Mutating a minibinder against a Neisseria adhesin

Target, an adhesin from Neisseria (possibly a single domain): MIAACATHIPASGFYADESYAKRSEGYDWVGIDIAQIDREHYRVTVNSRSDTNRPTCSGNFTARVVGRDTLQVDSEQGPFQLVFGKDSLTIDSEEDDRILYYFCRGGASLIGEYHKFR

Starting binder: MNLSEDEIEDLIDFILEEIAEIIGDRKFTSKVRHELRKLLKKNIKENGENAIKKFVESLPKPSPDLKEIYEIIKAKEDDLIKLRNKVVKILQ

Predicted structure:
Amino acid sequence: MIAACATHIPASGFYADESYAKRSEGYDWVGIDIAQIDREHYRVTVNSRSDTNRPTCSGNFTARVVGRDTLQVDSEQGPFQLVFGKDSLTIDSEEDDRILYYFCRGGASLIGEYHKFR
Amino acid sequence: MNLSEDEIEDLIDFILEEIAEIIGDRKFTSKVRHELRKLLKKNIKENGENAIKKFVESLPKPSPDLKEIYEIIKAKEDDLIKLRNKVVKILQ
């Protein structure tokens, strides 16, 4: 099916927030690894700075393809979406963006734009 | 009564979590949190029970996009002082 082959979601990748470039300066950073499981599902893994035994954010999710550029995670805290651009993804929740703080510490959240590094 | 480095980081996390809740701003970016974390850490280590007061006093002049955030933090100084005191007791 051309629609299934025409998704704009890479089979795998690592995307990180703007602080990733400054990780050697001690900035807290958040990164998102994606890996396709099958035609309709992705593993989404949240990575962050781990050199302090205190990850800023963490999570490991199964997401489903819900659009040409969109994954949805149906977490226990509620649903949220990953929307892919050319070299980026954006995480938000149309339903309730407060759930995206649950996976993080120190007032961080998964909300926002992540740029592709691999 | 000296907090360990881990306890200081826990205290900072609790304070920043409350700030995120108070402002309700989904644009509380890692860059802003990094700068606030630096100021909090300095003041917690140097100013004891006055840490929150000195932290608020040390906030730099905000760029236009940060003005509302800083004004909310200043307005909630007393709530943050109460939180700091509560968490310090819990950590000890």
């Amino acid at each position: 099916m051309i629609a299934a082959c025409a998704t704009h979601i890479p089979a795998s990748g690592f995307y990180a927030d703007e602080s990733y470039a400054k990780r050697s300066e001690g900035y807290d950073w958040v990164g998102i690894d994606i890996a396709q499981i099958d035609r309709e599902h992705y593993r989404v893994t949240v990575n962050s700075r781990s050199d302090t035994n205190r990850p800023t954010c963490s999570g490991n999710f199964t997401a489903r393809v819900v659009g040409r550029d969109t994954l949805q995670v149906d977490s226990e805290q509620g649903p949220f979406q990953l929307v892919f651009g050319k070299d980026s993804l954006t995480i938000d929740s149309e339903e309730d963006d407060r759930i995206l703080y649950y996976f993080c510490r120190g007032g961080a959240s998964l909300i926002g734009e992540y740029h592709k590094f691999r | 009564m000296n907090l360990s480095e881990d306890e200081i980081e826990d205290l900072i996390d609790f304070i920043l979590e409350e700030i995120a809740e108070i402002i309700g701003d989904r644009k509380f970016t890692s860059k802003v949190r990094h700068e606030l974390r630096k100021l909090l850490k300095k003041n917690i280590k140097e100013n004891g029970e006055n840490a929150i007061k000195k932290f608020v006093e040390s906030l730099p002049k905000p760029s236009p996009d940060l003005k509302e955030i800083y004004e909310i933090i200043k307005a909630k100084e007393d709530d943050l002082i109460k939180l700091r005191n509560k968490v310090v007791k819990i950590l000890q």

All structures and binding effects here, however plausible, are computed predictions rather than measurements.

1. With D6L and L16I in the binder's first helix, predicted affinity fell sharply. Asp6 had only grazed the target's Arg54, while Leu16 had rested against its Gly106. The mutant had no reliable pose. Isoleucine branches close to the backbone and may have fitted poorly there, but losing an acid near Arg54 could also have mattered.

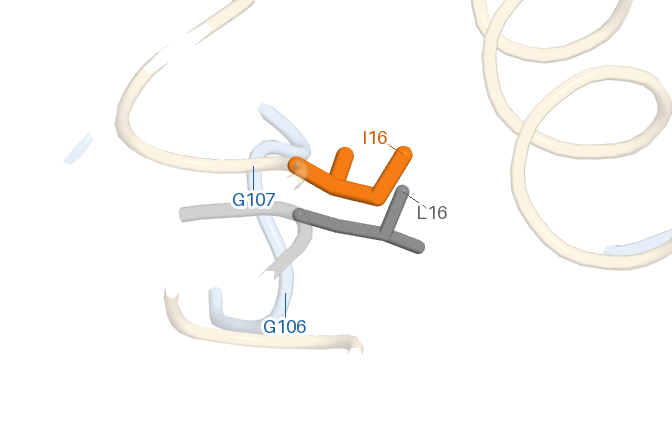
L16I beside the target's Gly106 and Gly107, with the old side chain gray, the new one orange and target residues blue. The close-ups each come from a single predicted structure, whose polar contacts are dashed; the text goes by what most predictions agree on, which may be fewer bonds.

2. S30R and H34F, in the second helix, left predicted affinity about level. Ser30 had hydrogen-bonded to the target's Ser19. Arg30 instead formed a salt bridge with the target's Asp17 and hydrogen bonds to its Tyr114 and the backbone of Ser109 and Ile111. Phe34 kept the histidine's contact with target Tyr27 and extended it to Gly26 and Asp28. However, the binder's Phe28 and Arg33 left Gly107, and its Asp13 lost a salt bridge to Arg54, perhaps offsetting the gains. The parent sequence stayed unchanged.

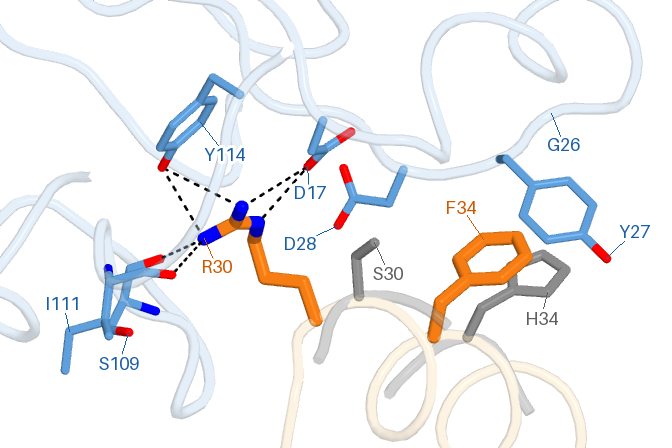
S30R and H34F with the target's Asp17, Tyr27, Ser109, Ile111 and Tyr114.

3. The mutant carrying R26K and S30R was expected to be a weaker binder. Arg30 made much the same contacts as before. In the loop between the first two helices, Lys26 paired with the target's Asp97, where Arg26 had paired with Asp92. The binder's Ala20 and Arg33 also came off Gly107. Keeping the charge at position 26 may not have been enough, although the absence of Phe34 also distinguished this mutant from the last.

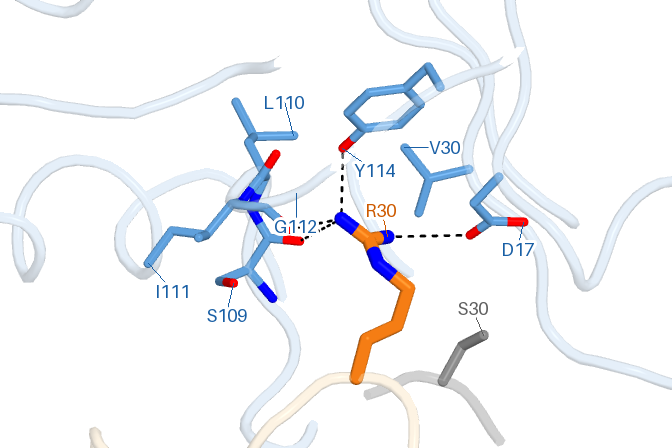
S30R among the target's Asp17, Val30, Ser109, Ile111 and Tyr114.

4. R33K with H34F made the design far less likely to bind, by the model. Arg33 had lain against the target's Gly107 and Ala108, and His34 against its Tyr27, but now no dependable pose emerged. Since Phe34 had been tolerated in mutant 2, suspicion fell on the lysine, which lacks arginine's flat guanidinium group for lying along a backbone.

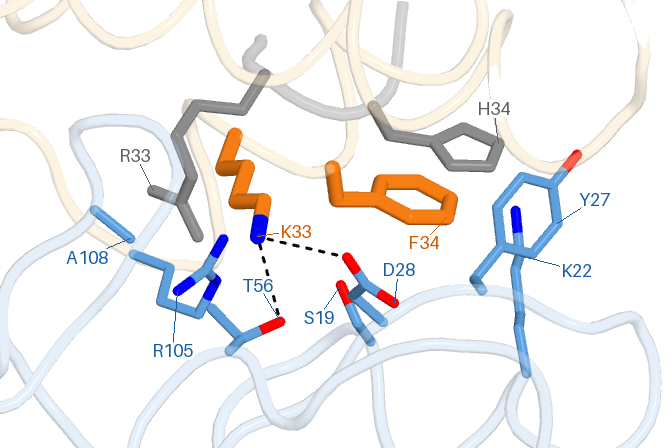
R33K and H34F near the target's Tyr27, Asp28, Arg105 and Ala108.

5. Predicted affinity decreased with F28P and L59P, both in binder loops. Phe28 had touched the target's Gly107, whereas Pro28 made no lasting contact, and position 59 made none in either form. The binder's Lys27 reached target Tyr101, but Ala20 and Arg33 lost Gly107. Either proline could have reshaped the backbone enough to loosen that patch.

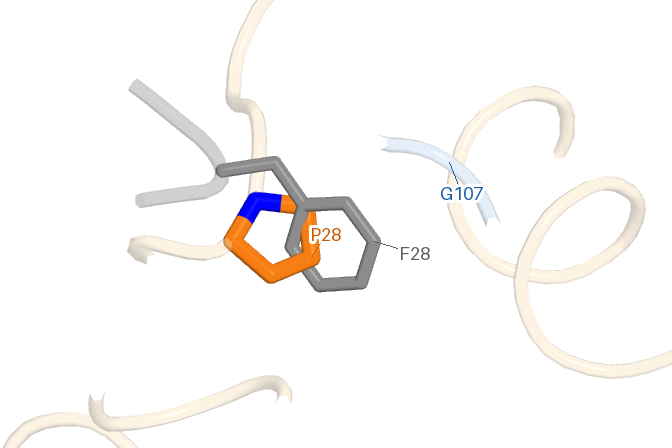
F28P next to the target's Gly107.

6. L16K and E17S were predicted to diminish binding greatly. Both original first-helix residues had pressed on the target's Gly106, and Glu17 had also hydrogen-bonded to its backbone. The model could not place the mutant with confidence. Serine may have been too short for that bond, and lysine brought positive charge close to the target's Arg105.

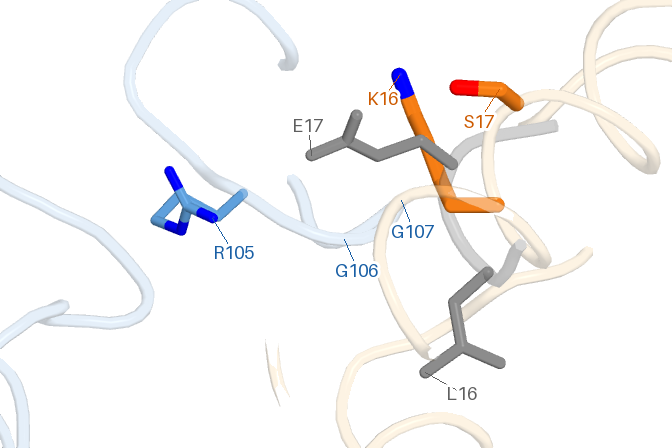
L16K and E17S facing the target's Arg105, Gly106 and Gly107.

7. Combining R33K with R37Y in the second helix caused a steep fall in predicted affinity and left the pose unresolved. Arg37 had only brushed the target's Gly106, while Arg33 had covered its Gly107 and Ala108. A second large drop with Lys33 strengthened the case for arginine, without clearing Tyr37.

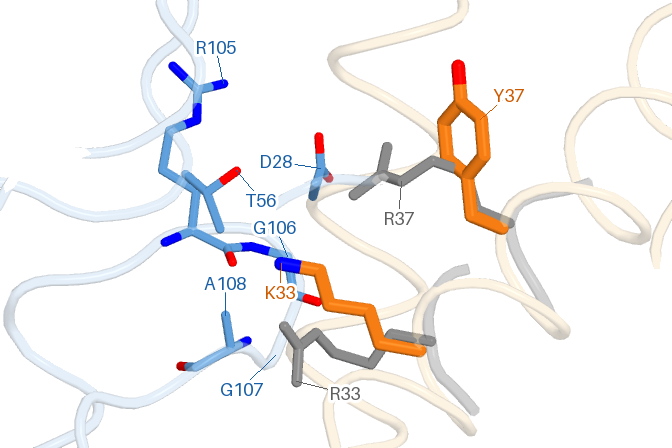
R33K and R37Y, overlaid on the parent's pose, near the target's Asp28 and Arg105 through Ala108.

8. D10N and A20V, both in the first helix, lowered predicted affinity. Asp10's salt bridge with the target's Arg54 became a neutral hydrogen bond from Asn10. Val20 kept alanine's contact with target Gly107 and added Tyr101, while the binder's Arg33 moved off Gly107 and bonded to the Gly106 backbone. The lost charge pairing was a plausible cause, as was crowding by valine.

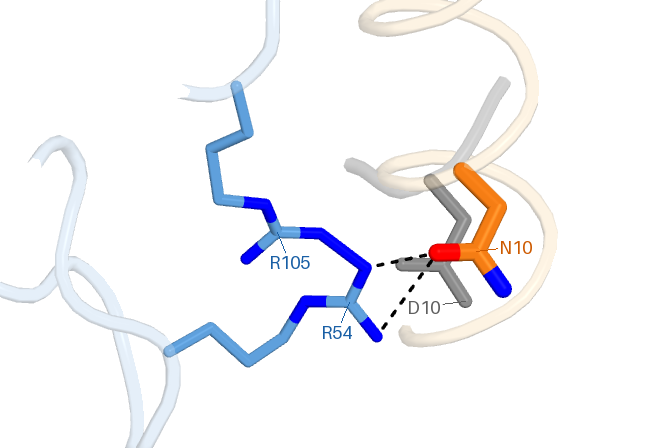
D10N beside the target's Arg54 and Arg105.

9. With R33I and E71D, the design was expected to be a much weaker binder, and no convincing complex formed. Glu71, in the fourth helix, had made no stable target contact, and aspartate was a conservative replacement. The likelier cause was isoleucine, which lacks the reach and polar tip that Arg33 had brought to the target's Gly107 and Ala108.

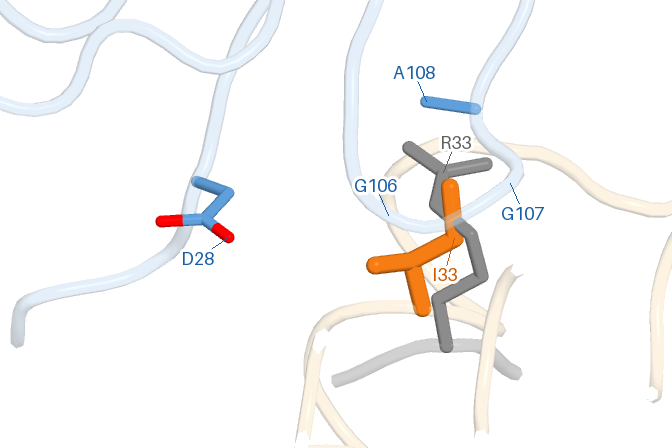
R33I near the target's Asp28, Gly106, Gly107 and Ala108.

10. Predicted affinity dropped heavily for D25L plus R33M, again without a trustworthy pose. Asp25, in the binder's loop, had scarcely met the target's Tyr101. Methionine is long and flexible like arginine, so length alone may not have sufficed against Gly107 and Ala108, though Leu25 could have shared the blame.

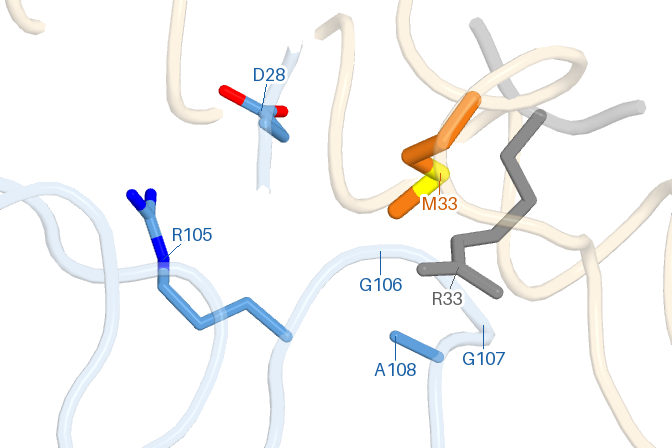
R33M beside the target's Asp28 and Arg105 through Ala108.

11. A20N and R33L left the design much less likely to bind, by the model. Both original residues had packed against the target's Gly107, from different helices, and the mutant found no settled position. Asparagine added polar bulk at a close contact while leucine removed a charge, and their effects could not be separated.

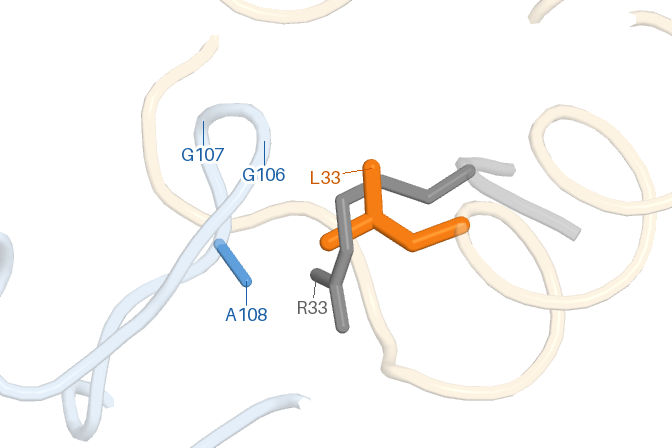
R33L with the target's Gly106, Gly107 and Ala108.

12. D25I and S30V brought a large decrease in predicted affinity, and the pose became uncertain. Valine could not reproduce Ser30's hydrogen bond to the target's Ser19, and isoleucine replaced an acid lying at the edge of its Tyr101. Two branched, nonpolar side chains may have suited these polar sites, or the binder's own backbone, poorly.

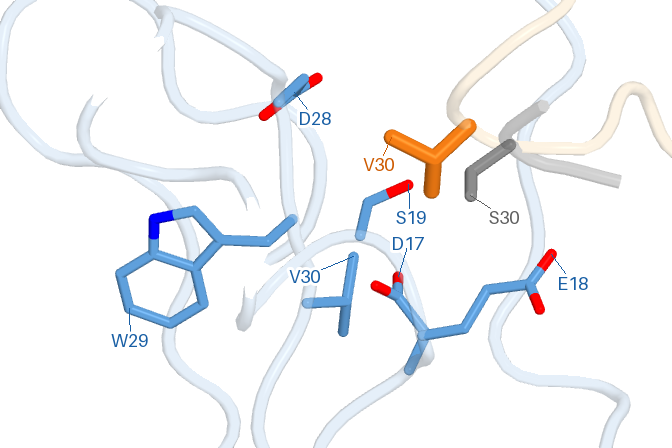
S30V near the target's Asp17, Glu18, Ser19 and Trp29.

13. R26E with E35F was predicted to diminish binding severely, leaving no credible pose. Arg26 had formed a salt bridge with the target's Asp92, so the reversal probably turned attraction into repulsion. Glu35, in the second helix, had only skimmed target Tyr27, and the phenylalanine's share of the damage was unknown.

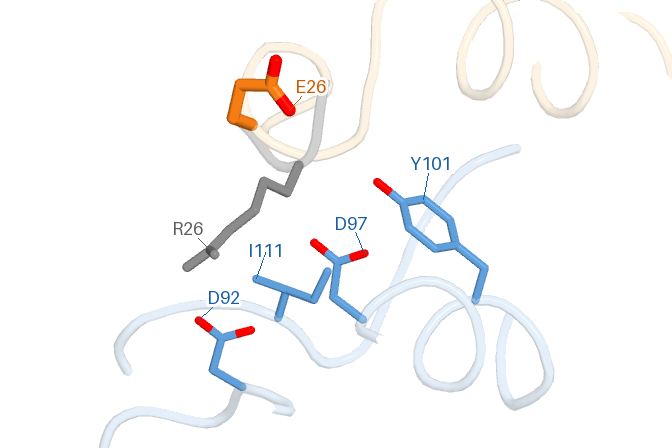
R26E, overlaid on the parent's pose, near the target's Asp92, Asp97, Tyr101 and Ile111.

14. With E17D and K31T, predicted affinity rose. Glu17 had hydrogen-bonded to the backbone of the target's Gly106, and the shorter aspartate bonded to both Gly106 and Gly107. Glycine leaves its backbone amide exposed, which suits a well-placed carboxylate. In the second helix, Thr31 leaned on target Tyr27, where Lys31 had only grazed Ser19. Either change could have helped, and this mutant became the parent sequence.

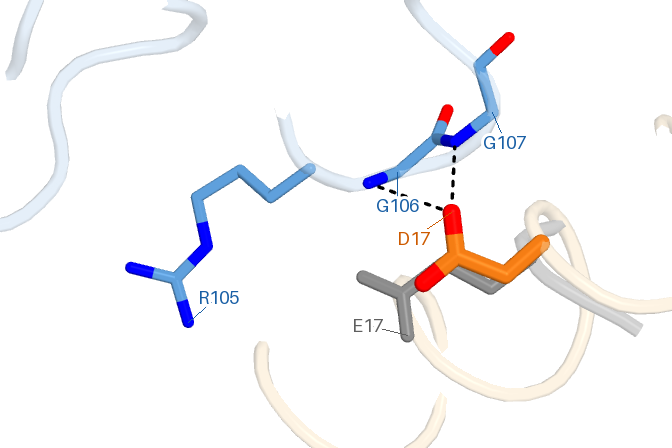
E17D against the target's Arg105, Gly106 and Gly107.

15. Adding L16Y and D25T to the new parent sequence cut predicted affinity sharply. Tyr16 still sat on the target's Gly106, and Thr25 packed against and hydrogen-bonded to its Tyr101, which Asp25 had hardly reached. The binder's Thr31 and Glu35 gained hydrogen bonds too, although its Arg33 left Gly107. These contacts did not explain so large a loss, but every mutant that replaced Leu16 had now fared badly.

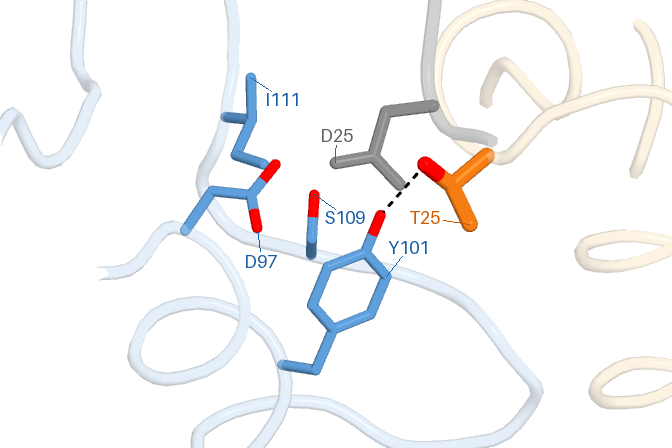
D25T near the target's Asp97, Tyr101, Ser109 and Ile111.

16. A20T and E21Q, in the first helix, gave what was expected to be a weaker binder. Thr20 touched the target's Gly107 as alanine had. Glu21 had paired with target Arg98 in the starting design but had no persistent contact in this parent, and neither did Gln21. The binder's Lys27 gained a salt bridge to Asp97, while its Thr31 lost Tyr27 and its Arg33 lost Gly107. As with valine, extra bulk at position 20 may have disturbed the fit.

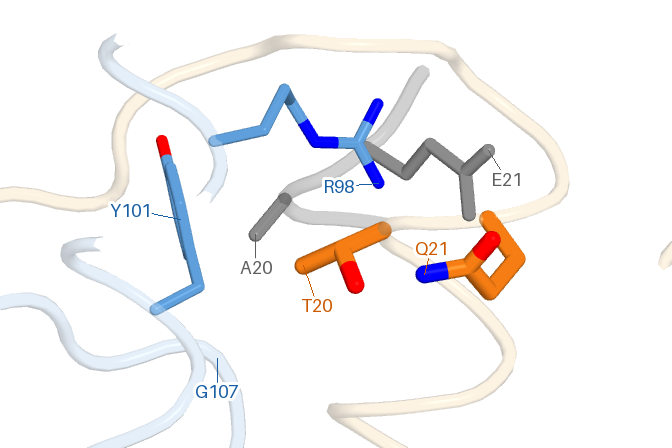
A20T and E21Q with the target's Arg98, Tyr101 and Gly107.

17. For R33Y and H34Q, predicted affinity fell steeply and the model offered no firm pose. The mutations replaced the second-helix residues lying on the target's Gly107, Ala108 and Tyr27. A flat aromatic ring apparently could not stand in for arginine, though losing histidine's ring may have contributed.

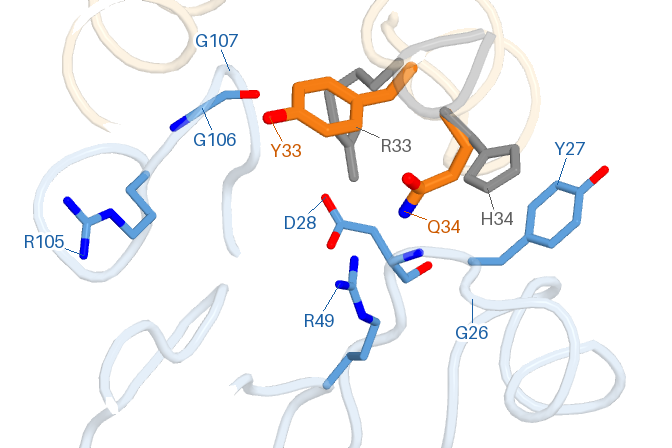
R33Y and H34Q, overlaid on the parent's pose, near the target's Tyr27, Asp28, Arg49 and Arg105 through Gly107.

18. D25H and S30N were predicted to boost binding greatly. His25 packed on the target's Tyr101 and Gly107, where aspartate had made only a glancing contact. Asn30 hydrogen-bonded to the backbone of target Ser109, replacing serine's bond to Ser19. The pose shifted: the binder's Arg33 bonded to the Gly106 backbone, and its His34 left Tyr27 for the target's Asp17 and Ser19. Its Phe28 and Thr31 lost their contacts with Gly107 and Tyr27. A ring beside Tyr101 and an amide reaching the backbone plausibly seated the binder better, but neither was tested alone. Both were kept.

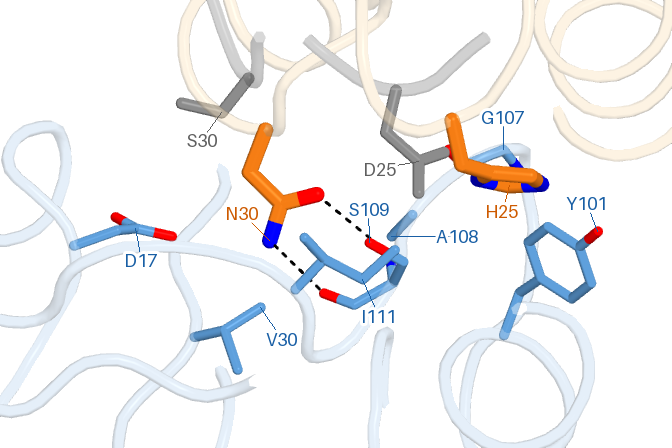
S30N and D25H among the target's Asp17, Tyr101, Gly107, Ala108 and Ser109.

The best design was mutant 18, carrying E17D, D25H, S30N and K31T, with a confidently modelled interface and much higher predicted affinity than the start: MNLSEDEIEDLIDFILDEIAEIIGHRKFTNTVRHELRKLLKKNIKENGENAIKKFVESLPKPSPDLKEIYEIIKAKEDDLIKLRNKVVKILQ

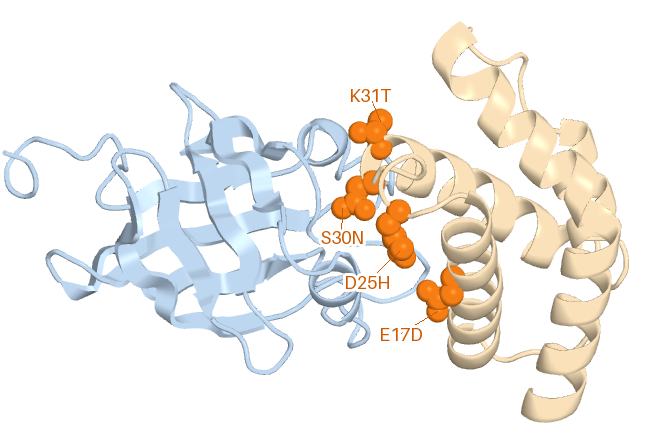
The final complex, with the target pale blue, the binder pale orange and the side chains changed from the start as orange spheres.

The predictions favored a binder that closely surrounded the target's loop from Arg105 to Ser109. On the binder, that meant Leu16 and a small Ala20 against the glycines, Asp17 and Asn30 hydrogen-bonding to the loop's backbone, and His25 against Tyr101 and Gly107. The strongest pattern was at Arg33, which finally bonded to the target's Gly106 and paired with its Asp28. Every mutant lacking it lost a reliable pose, although each also carried a second mutation.

Around that core, the model favored complementary charges: the binder's Asp6, Asp10 and Asp13 facing the target's Arg54 and Arg105, its Arg26 facing Asp92 and Asp97, its Glu35 facing Lys22, and its Arg37 facing Asp28, despite the target's Arg49 nearby. The binder's His34 lay against target Asp28 and Trp29, and its Glu35 and Lys38 against Tyr27. With the caveat that mutations came in pairs, the predictions argued against replacing Leu16, Arg26 or Arg33, enlarging Ala20, neutralizing Asp10, introducing loop prolines, or placing aliphatic side chains at positions 25 and 30. Extra contacts alone did not reliably raise predicted affinity.